Engineer: The target is a bacterial cold-shock DNA-binding domain protein, possibly just one domain of it, and the binder is an antibody Fv.

Target sequence: MGRQNGTIKWYNFNKGYGFITREDETEIFVSYRSIEGNGYADLREGQKVSFDVETGQKGLEAVRVRVLD

Starting design: VH: QVQLVQSGSELKKPGASVKVSCKASGYTFTDYAINWVRQAPGQGLEWMGWILVDLRTPTYAQGFTGRFVFSLDTSVSTAYLQISSLKAEDTAVYYCARGPKLDSMDDSPEHNEIVWGQGTTVTVSS VL: DIQMTQSPSTLSASVGDRVTITCRASQSVDDELAWYQQKPGKAPKLLIYKASSLQSGVPSRFSGSGSGTEFTLTISSLQPDDFATYYCQQLLSLPHTFGQGTKLEIK

This is the structural model for those sequences.
Amino acid sequence: MGRQNGTIKWYNFNKGYGFITREDETEIFVSYRSIEGNGYADLREGQKVSFDVETGQKGLEAVRVRVLD
Amino acid sequence: QVQLVQSGSELKKPGASVKVSCKASGYTFTDYAINWVRQAPGQGLEWMGWILVDLRTPTYAQGFTGRFVFSLDTSVSTAYLQISSLKAEDTAVYYCARGPKLDSMDDSPEHNEIVWGQGTTVTVSS
Amino acid sequence: DIQMTQSPSTLSASVGDRVTITCRASQSVDDELAWYQQKPGKAPKLLIYKASSLQSGVPSRFSGSGSGTEFTLTISSLQPDDFATYYCQQLLSLPHTFGQGTKLEIK
């Protein structure tokens, strides 16, 4: 799969995970482990991101997540 | 049994440095964050920041971005707080605390438990 | 930063009383709110996580409620062991801000 764009639906810093709303309006899980660069600290609801999709042990998840301007 | 044991109290002069240790046991060290919390005498709790153990990535609250350094030795499941160029206003009790399990949607008390170390008193006086 | 404001700052009550402490957030923190008890010279102890969930080993006279911006901690029948300072903390976003504390004094 090529890279996708989406918007942070919510991110819980206490638990280190959240969900991204994809362009097709489906939601995908994101773990703190999968956020690249300095963008981890800037994740907020509404933040635009790009990511790849992989199948993890618990289903689809966003990986190599980067914050977009 | 989850436990955080901190190093003993420190008496320091202004300009010195101190390194507080926080040894974790009873859980998988890399699955959690270690928070640092300051409490000045007679004052409330102040979140200094945290370190994500798996990523070794510290985040500092505003006001703690200079002289305060969080670090880890994962081979002994220990987190450290180092304070350099100590000032009298650094006199406080410093706590480490383990947050809830990262990447867990489980609502159980076990995965949402927040566990505190006993605190380390750092006194800075001339 | 999300500010957490507790009320009252000090509360006096008698053994057996029902006690309520309020915590207000400057913006929504959903249910990511913890309550702590701290006795003099001791580390804080977690009472309530996720606004309303009772931590293991905490007496059932403690309960939490609320979501969004307004939260309460209730002690249904105050005991002598409950003399302490109580703190709320929001955990939704960084920094993980504490309230200023509520000192509970037993008459």

How does the antibody sit?

Analyst: All structures and outcomes here are computed predictions, not measurements. H: and L: mark the heavy and light chains, each numbered sequentially, and unprefixed residues are the target's.

CDR-H2 lies against helical Tyr32, Arg33 and Tyr40, while H:Asp31, H:Asp54 and H:Asp103 form salt bridges with Arg33. CDR-H3 reaches Asn14, Lys15, Tyr17, Ser31 and Tyr32. The light chain holds Asn12 and the adjoining loop residues Phe13 and Asn14. This design is our initial reference, and any step that beats the reference replaces it.

Engineer: What does H:Thr57Lys do in CDR-H2?

Analyst: It is predicted to be helpful and joins the reference. Threonine has no consistent target contact, whereas lysine rests against Tyr40, probably because its longer side chain can reach the ring. L:Leu92 also settles against Asn12, though H:Pro100 and H:Leu102 leave Lys15.

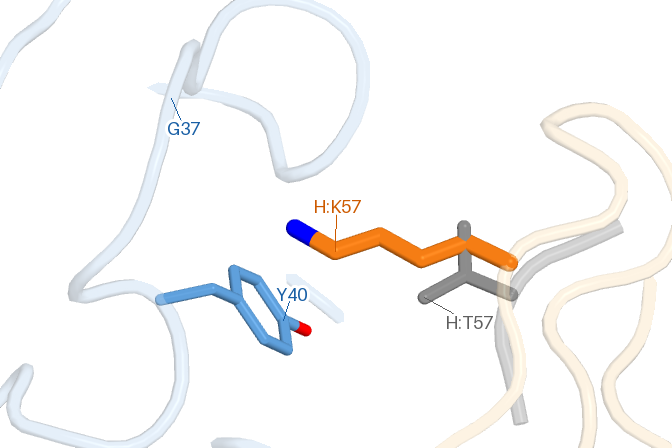
H:Thr57Lys near Gly37 and Tyr40, with the old side chain gray, the new one orange and target residues blue. Throughout, dashed lines are the polar contacts of just the one model drawn; some don't hold up in repeat predictions, and the text doesn't count them.

Engineer: And L:Gln55Leu, in CDR-L2?

Analyst: That scores below the reference, so glutamine stays. Neither residue engages the target. H:Leu55 slips off Arg33 and L:Leu92 off Asn12, but the contacts don't reveal why a swap here would cause that.

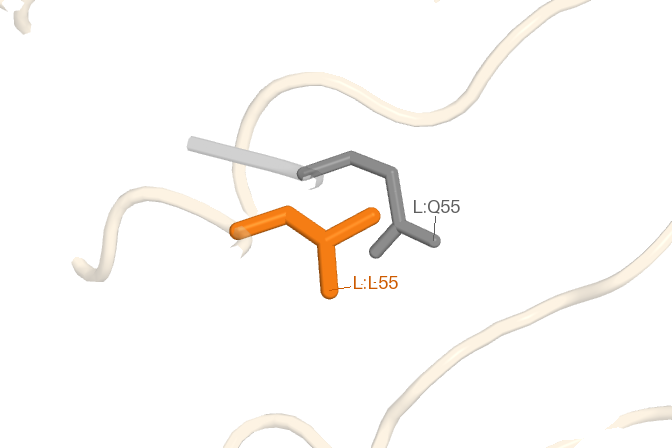
L:Gln55Leu, with no target residue near enough to draw.

Engineer: What about L:Glu32Leu in CDR-L1, with L:Ser93Arg in CDR-L3?

Analyst: The pair is predicted to diminish binding and is dropped. Glutamate hydrogen-bonds to Asn12 and Asn14, which leucine's side chain cannot do, and leucine only grazes Asn12. The backbone bonds from L:Leu91 to Asn14 and L:Leu92 to Phe13 also go. Arginine, like serine, makes only glancing contact. The lost polar grip is a plausible cause, but the swaps aren't separated.

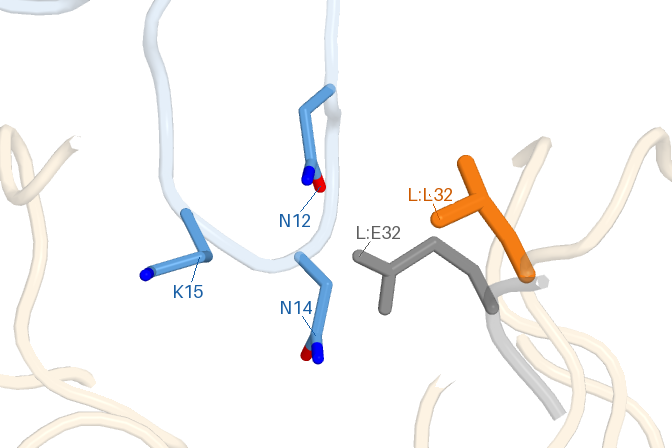
L:Glu32Leu beside Asn12, Asn14 and Lys15.

Engineer: How does L:Leu94Glu fare in CDR-L3?

Analyst: It scores far below the reference. Leucine lies against Phe13, while glutamate just brushes Phe13 and Ala41. A carboxylate likely suits this nonpolar patch poorly. L:Glu32 and L:Leu91 also lose their hydrogen bonds to Asn14, so we keep leucine.

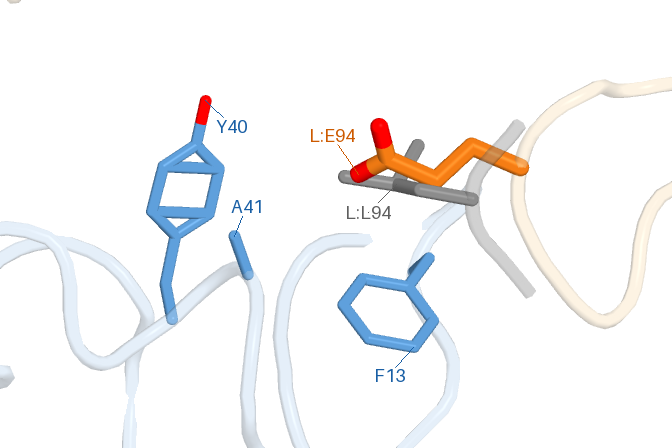
L:Leu94Glu with Phe13, Tyr40 and Ala41.

Engineer: Suppose the step is L:Glu32Tyr alone?

Analyst: This is predicted to be very harmful, and glutamate remains. Tyrosine still touches Asn12, but the hydrogen bonds to the asparagines vanish, along with L:Leu91's backbone bond to Asn14. Apparently a bulky ring cannot replace a well-placed carboxylate that accepts bonds from their amides.

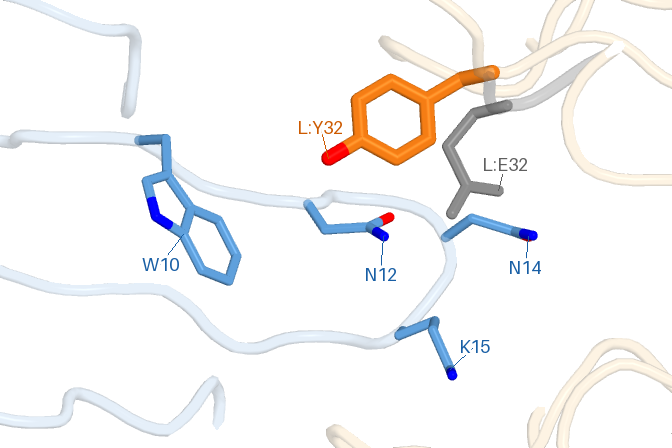
L:Glu32Tyr among Trp10, Asn12, Asn14 and Lys15.

Engineer: What happens with H:Asp31Glu in CDR-H1 and H:Leu55Phe in CDR-H2?

Analyst: Together they score far below the reference, and neither is kept. Beforehand, the aspartate pairs with Arg33 and the leucine leans on Tyr32 and Arg33. Afterwards, the antibody cannot be placed reliably, so there are no new contacts to read. Both side chains grow, making crowding conceivable, but either swap could be responsible.

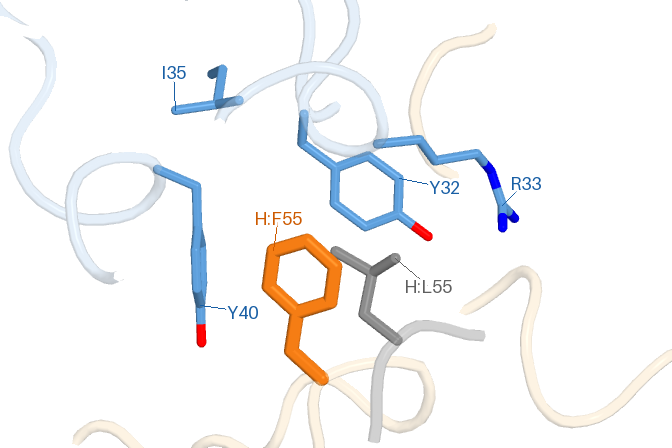
H:Leu55Phe near Tyr32, Arg33, Ile35 and Tyr40.

Engineer: And H:Leu102Val, in CDR-H3?

Analyst: It is predicted to diminish binding sharply, so leucine stays. Leucine sits against Tyr32, and with valine the complex has no dependable arrangement. Valine is shorter and branches nearer the backbone, so it might miss the ring or reshape the loop, though that is conjecture.

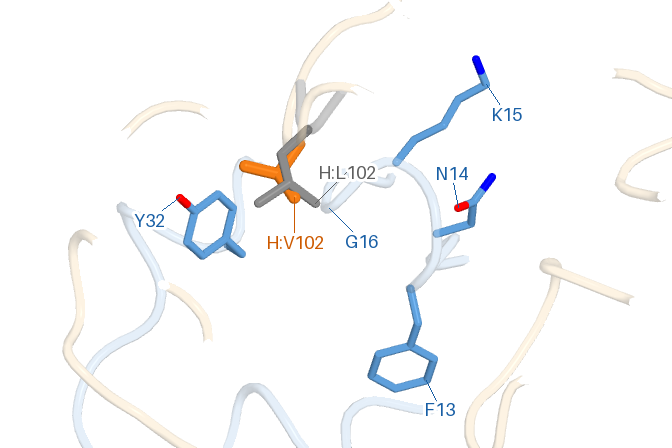
H:Leu102Val with Phe13, Asn14, Lys15, Gly16 and Tyr32.

Engineer: Where does H:Asp54Thr in CDR-H2 come out?

Analyst: It scores below the reference and is set aside. Threonine touches Arg33 and hydrogen-bonds to it, but aspartate's salt bridge is gone, and neighboring H:Leu55 loses its hold on that arginine. A neutral hydroxyl seems an incomplete substitute for negative charge here.

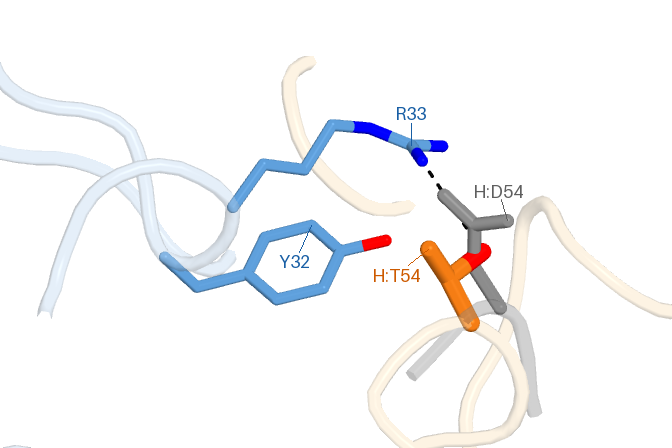
H:Asp54Thr beside Tyr32 and Arg33.

Engineer: What of L:Asp30Gly in CDR-L1, with L:His96Phe in CDR-L3?

Analyst: This step is predicted to boost binding, and both swaps carry forward. Position 30 has no lasting target contact either way. Histidine only skims Phe13 and Asn14, whereas phenylalanine nestles against both, although L:Glu32 loses its hydrogen bond to Asn14. A more hydrophobic ring beside Phe13 could explain the gain, but glycine may contribute too.

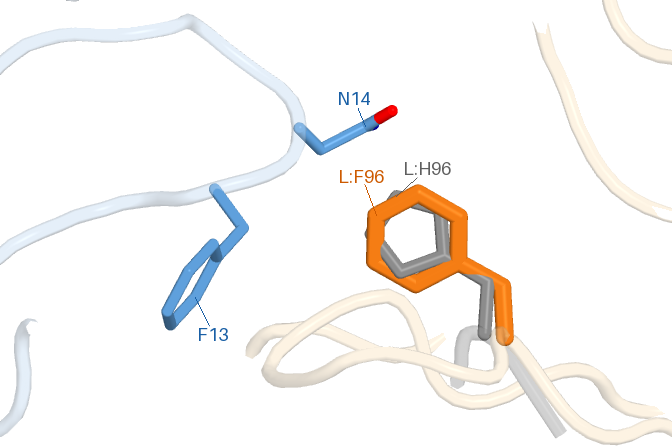
L:His96Phe next to Phe13 and Asn14.

Engineer: How about H:His111Pro with H:Asn112Gln, both in CDR-H3?

Analyst: They score above the reference and become part of it. Asparagine's hydrogen bond to Lys15 disappears, and neither new residue holds the target, nor does the old histidine. Elsewhere, H:Leu52 regains Tyr40 and H:Asp54 hydrogen-bonds to Tyr32, while H:Leu102 and H:Ser104 release Lys15. Proline may restrict the loop's shape, but the effect looks indirect and can't be assigned to one swap.

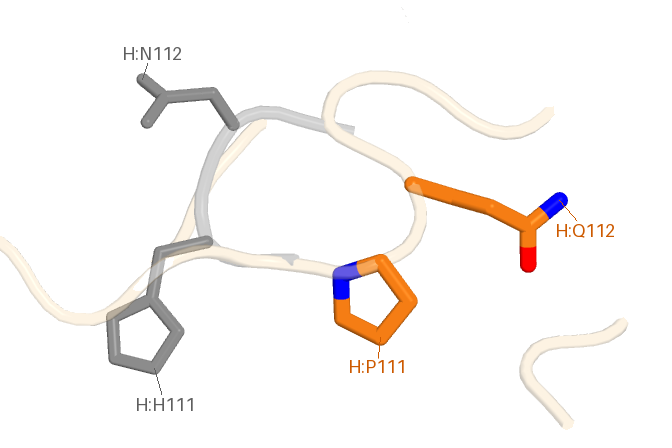
H:Asn112Gln and H:His111Pro, with the old binder laid onto the new pose and no target residue close enough to show.

Engineer: What follows from H:Trp50Pro and H:Asp54Asn in CDR-H2?

Analyst: The combination is predicted to be strongly harmful, and we discard it. Tryptophan covers Phe13, but proline doesn't engage the target. Aspartate bonds to Tyr32 and Arg33, while neutral asparagine hardly meets either. L:Leu91's backbone bond to Asn14 goes as well. Losing the ring and losing the charge could both matter.

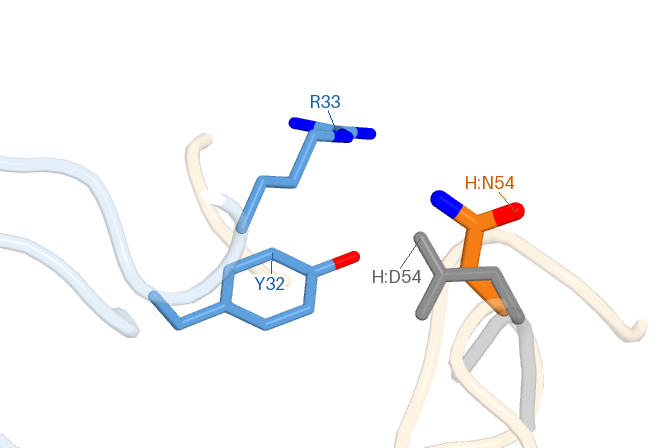
H:Asp54Asn near Tyr32 and Arg33.

Engineer: And H:Trp50Val by itself?

Analyst: That scores below the reference, so tryptophan stays. Valine, like proline, fails to reach Phe13, and L:Glu32 loses contact with Asn12 and Asn14. The large indole probably both covers Phe13 and helps seat that loop against the light chain.

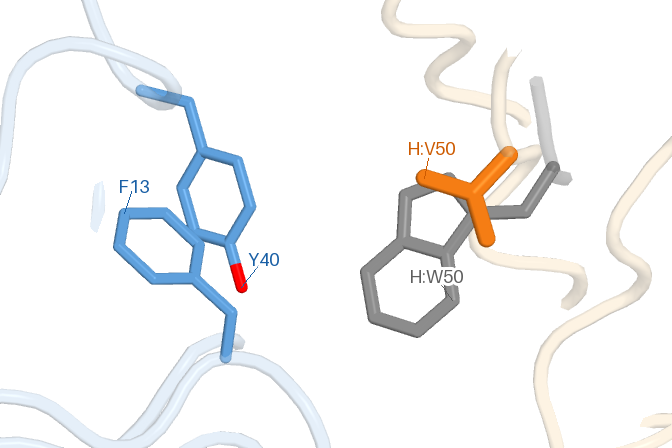
H:Trp50Val with Phe13 and Tyr40.

Engineer: What about H:Leu52Val in CDR-H2, with H:Leu102Tyr?

Analyst: They are predicted to diminish binding greatly, and both leucines are retained. H:Leu52 spans Tyr32 and Tyr40, but valine reaches only Tyr32. At position 102, tyrosine meets Tyr32 just as leucine does, and L:Leu94 shifts from Ala41 to Tyr40. Shorter reach at one site or extra bulk at the other may hurt, though these modest changes don't explain so large a drop.

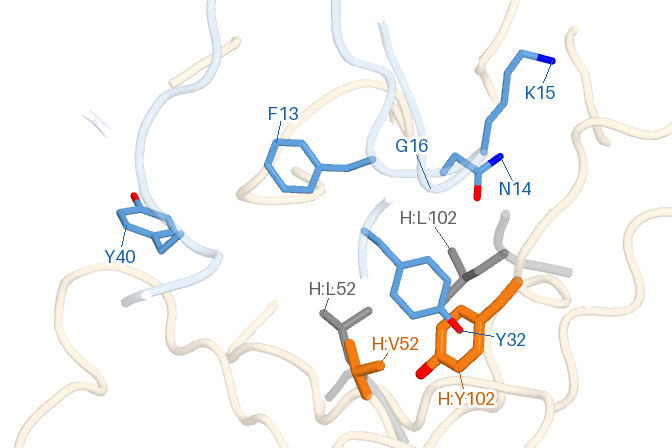
H:Leu102Tyr and H:Leu52Val amid Phe13, Asn14, Lys15, Gly16, Tyr32 and Tyr40.

Engineer: How does H:Asp103Leu do in CDR-H3?

Analyst: It is predicted to be helpful and enters the reference. Aspartate's salt bridge to Arg33 and hydrogen bond to Ser31 are lost, but the backbone bond to Lys15 survives. Leucine fits against Tyr17, Ser31 and Tyr32, and H:Leu55 returns to Arg33. Covering this aromatic surface seems worth more than the polar bonds, perhaps because burying a carboxylate means stripping away its water.

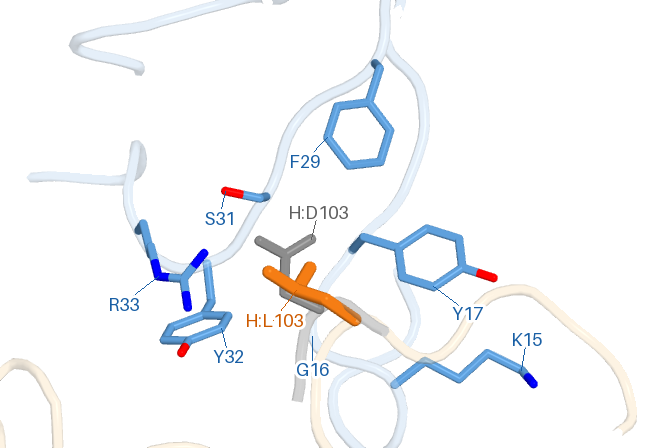
H:Asp103Leu surrounded by Lys15, Gly16, Tyr17, Phe29, Ser31, Tyr32 and Arg33.

Engineer: And L:Glu32Asp together with L:Leu94Phe?

Analyst: That step scores below the reference and isn't adopted. The shorter aspartate keeps a hydrogen bond to Asn12 but loses Asn14, as does L:Leu91's backbone. Phenylalanine retains leucine's contacts with Phe13 and Ala41 and adds Tyr40. Reach may matter as well as charge at position 32, though the bigger ring could also displace the loop.

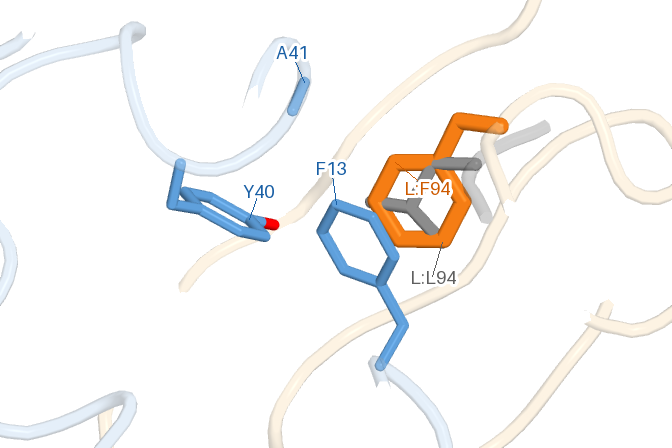
L:Leu94Phe beside Phe13, Tyr40 and Ala41.

Engineer: Which design is best overall?

Analyst: The one carrying H:Thr57Lys, H:Asp103Leu, H:His111Pro, H:Asn112Gln, L:Asp30Gly and L:His96Phe. It scores far above the start, and its interface is predicted with confidence.

Final design: VH: QVQLVQSGSELKKPGASVKVSCKASGYTFTDYAINWVRQAPGQGLEWMGWILVDLRKPTYAQGFTGRFVFSLDTSVSTAYLQISSLKAEDTAVYYCARGPKLLSMDDSPEPQEIVWGQGTTVTVSS VL: DIQMTQSPSTLSASVGDRVTITCRASQSVGDELAWYQQKPGKAPKLLIYKASSLQSGVPSRFSGSGSGTEFTLTISSLQPDDFATYYCQQLLSLPFTFGQGTKLEIK

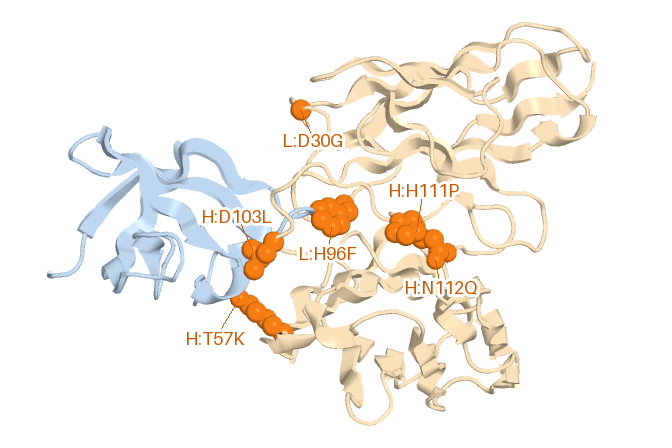
The whole final complex, with the target pale blue, the binder pale orange and side chains that differ from the start as orange spheres.

Engineer: So what does this target want from a binder?

Analyst: The predictions favor nonpolar cover for its aromatic residues. H:Trp50, L:Leu94 and L:Phe96 gather around Phe13. Leucines at H:52, H:55, H:102 and H:103 meet Tyr32, H:Leu103 and H:Met105 cover Tyr17, and the long H:Lys57 joins H:Leu52 on Tyr40.

They also favor precisely placed acids: H:Asp54 for Arg33, and L:Glu32 for Asn12 and Asn14. Backbone bonds from L:Leu91 to Asn14, L:Leu92 to Phe13 and H:Leu103 to Lys15 fasten the target's loop. L:Lys50 remains near Lys15, a possible repulsion that is untested.

The predictions argue against shrinking H:Trp50 or H:Leu102, neutralizing H:Asp54, replacing L:Glu32 or putting an acid at L:94. They also caution against preserving every salt bridge, since at H:103 a well-fitting leucine is favored over the charge.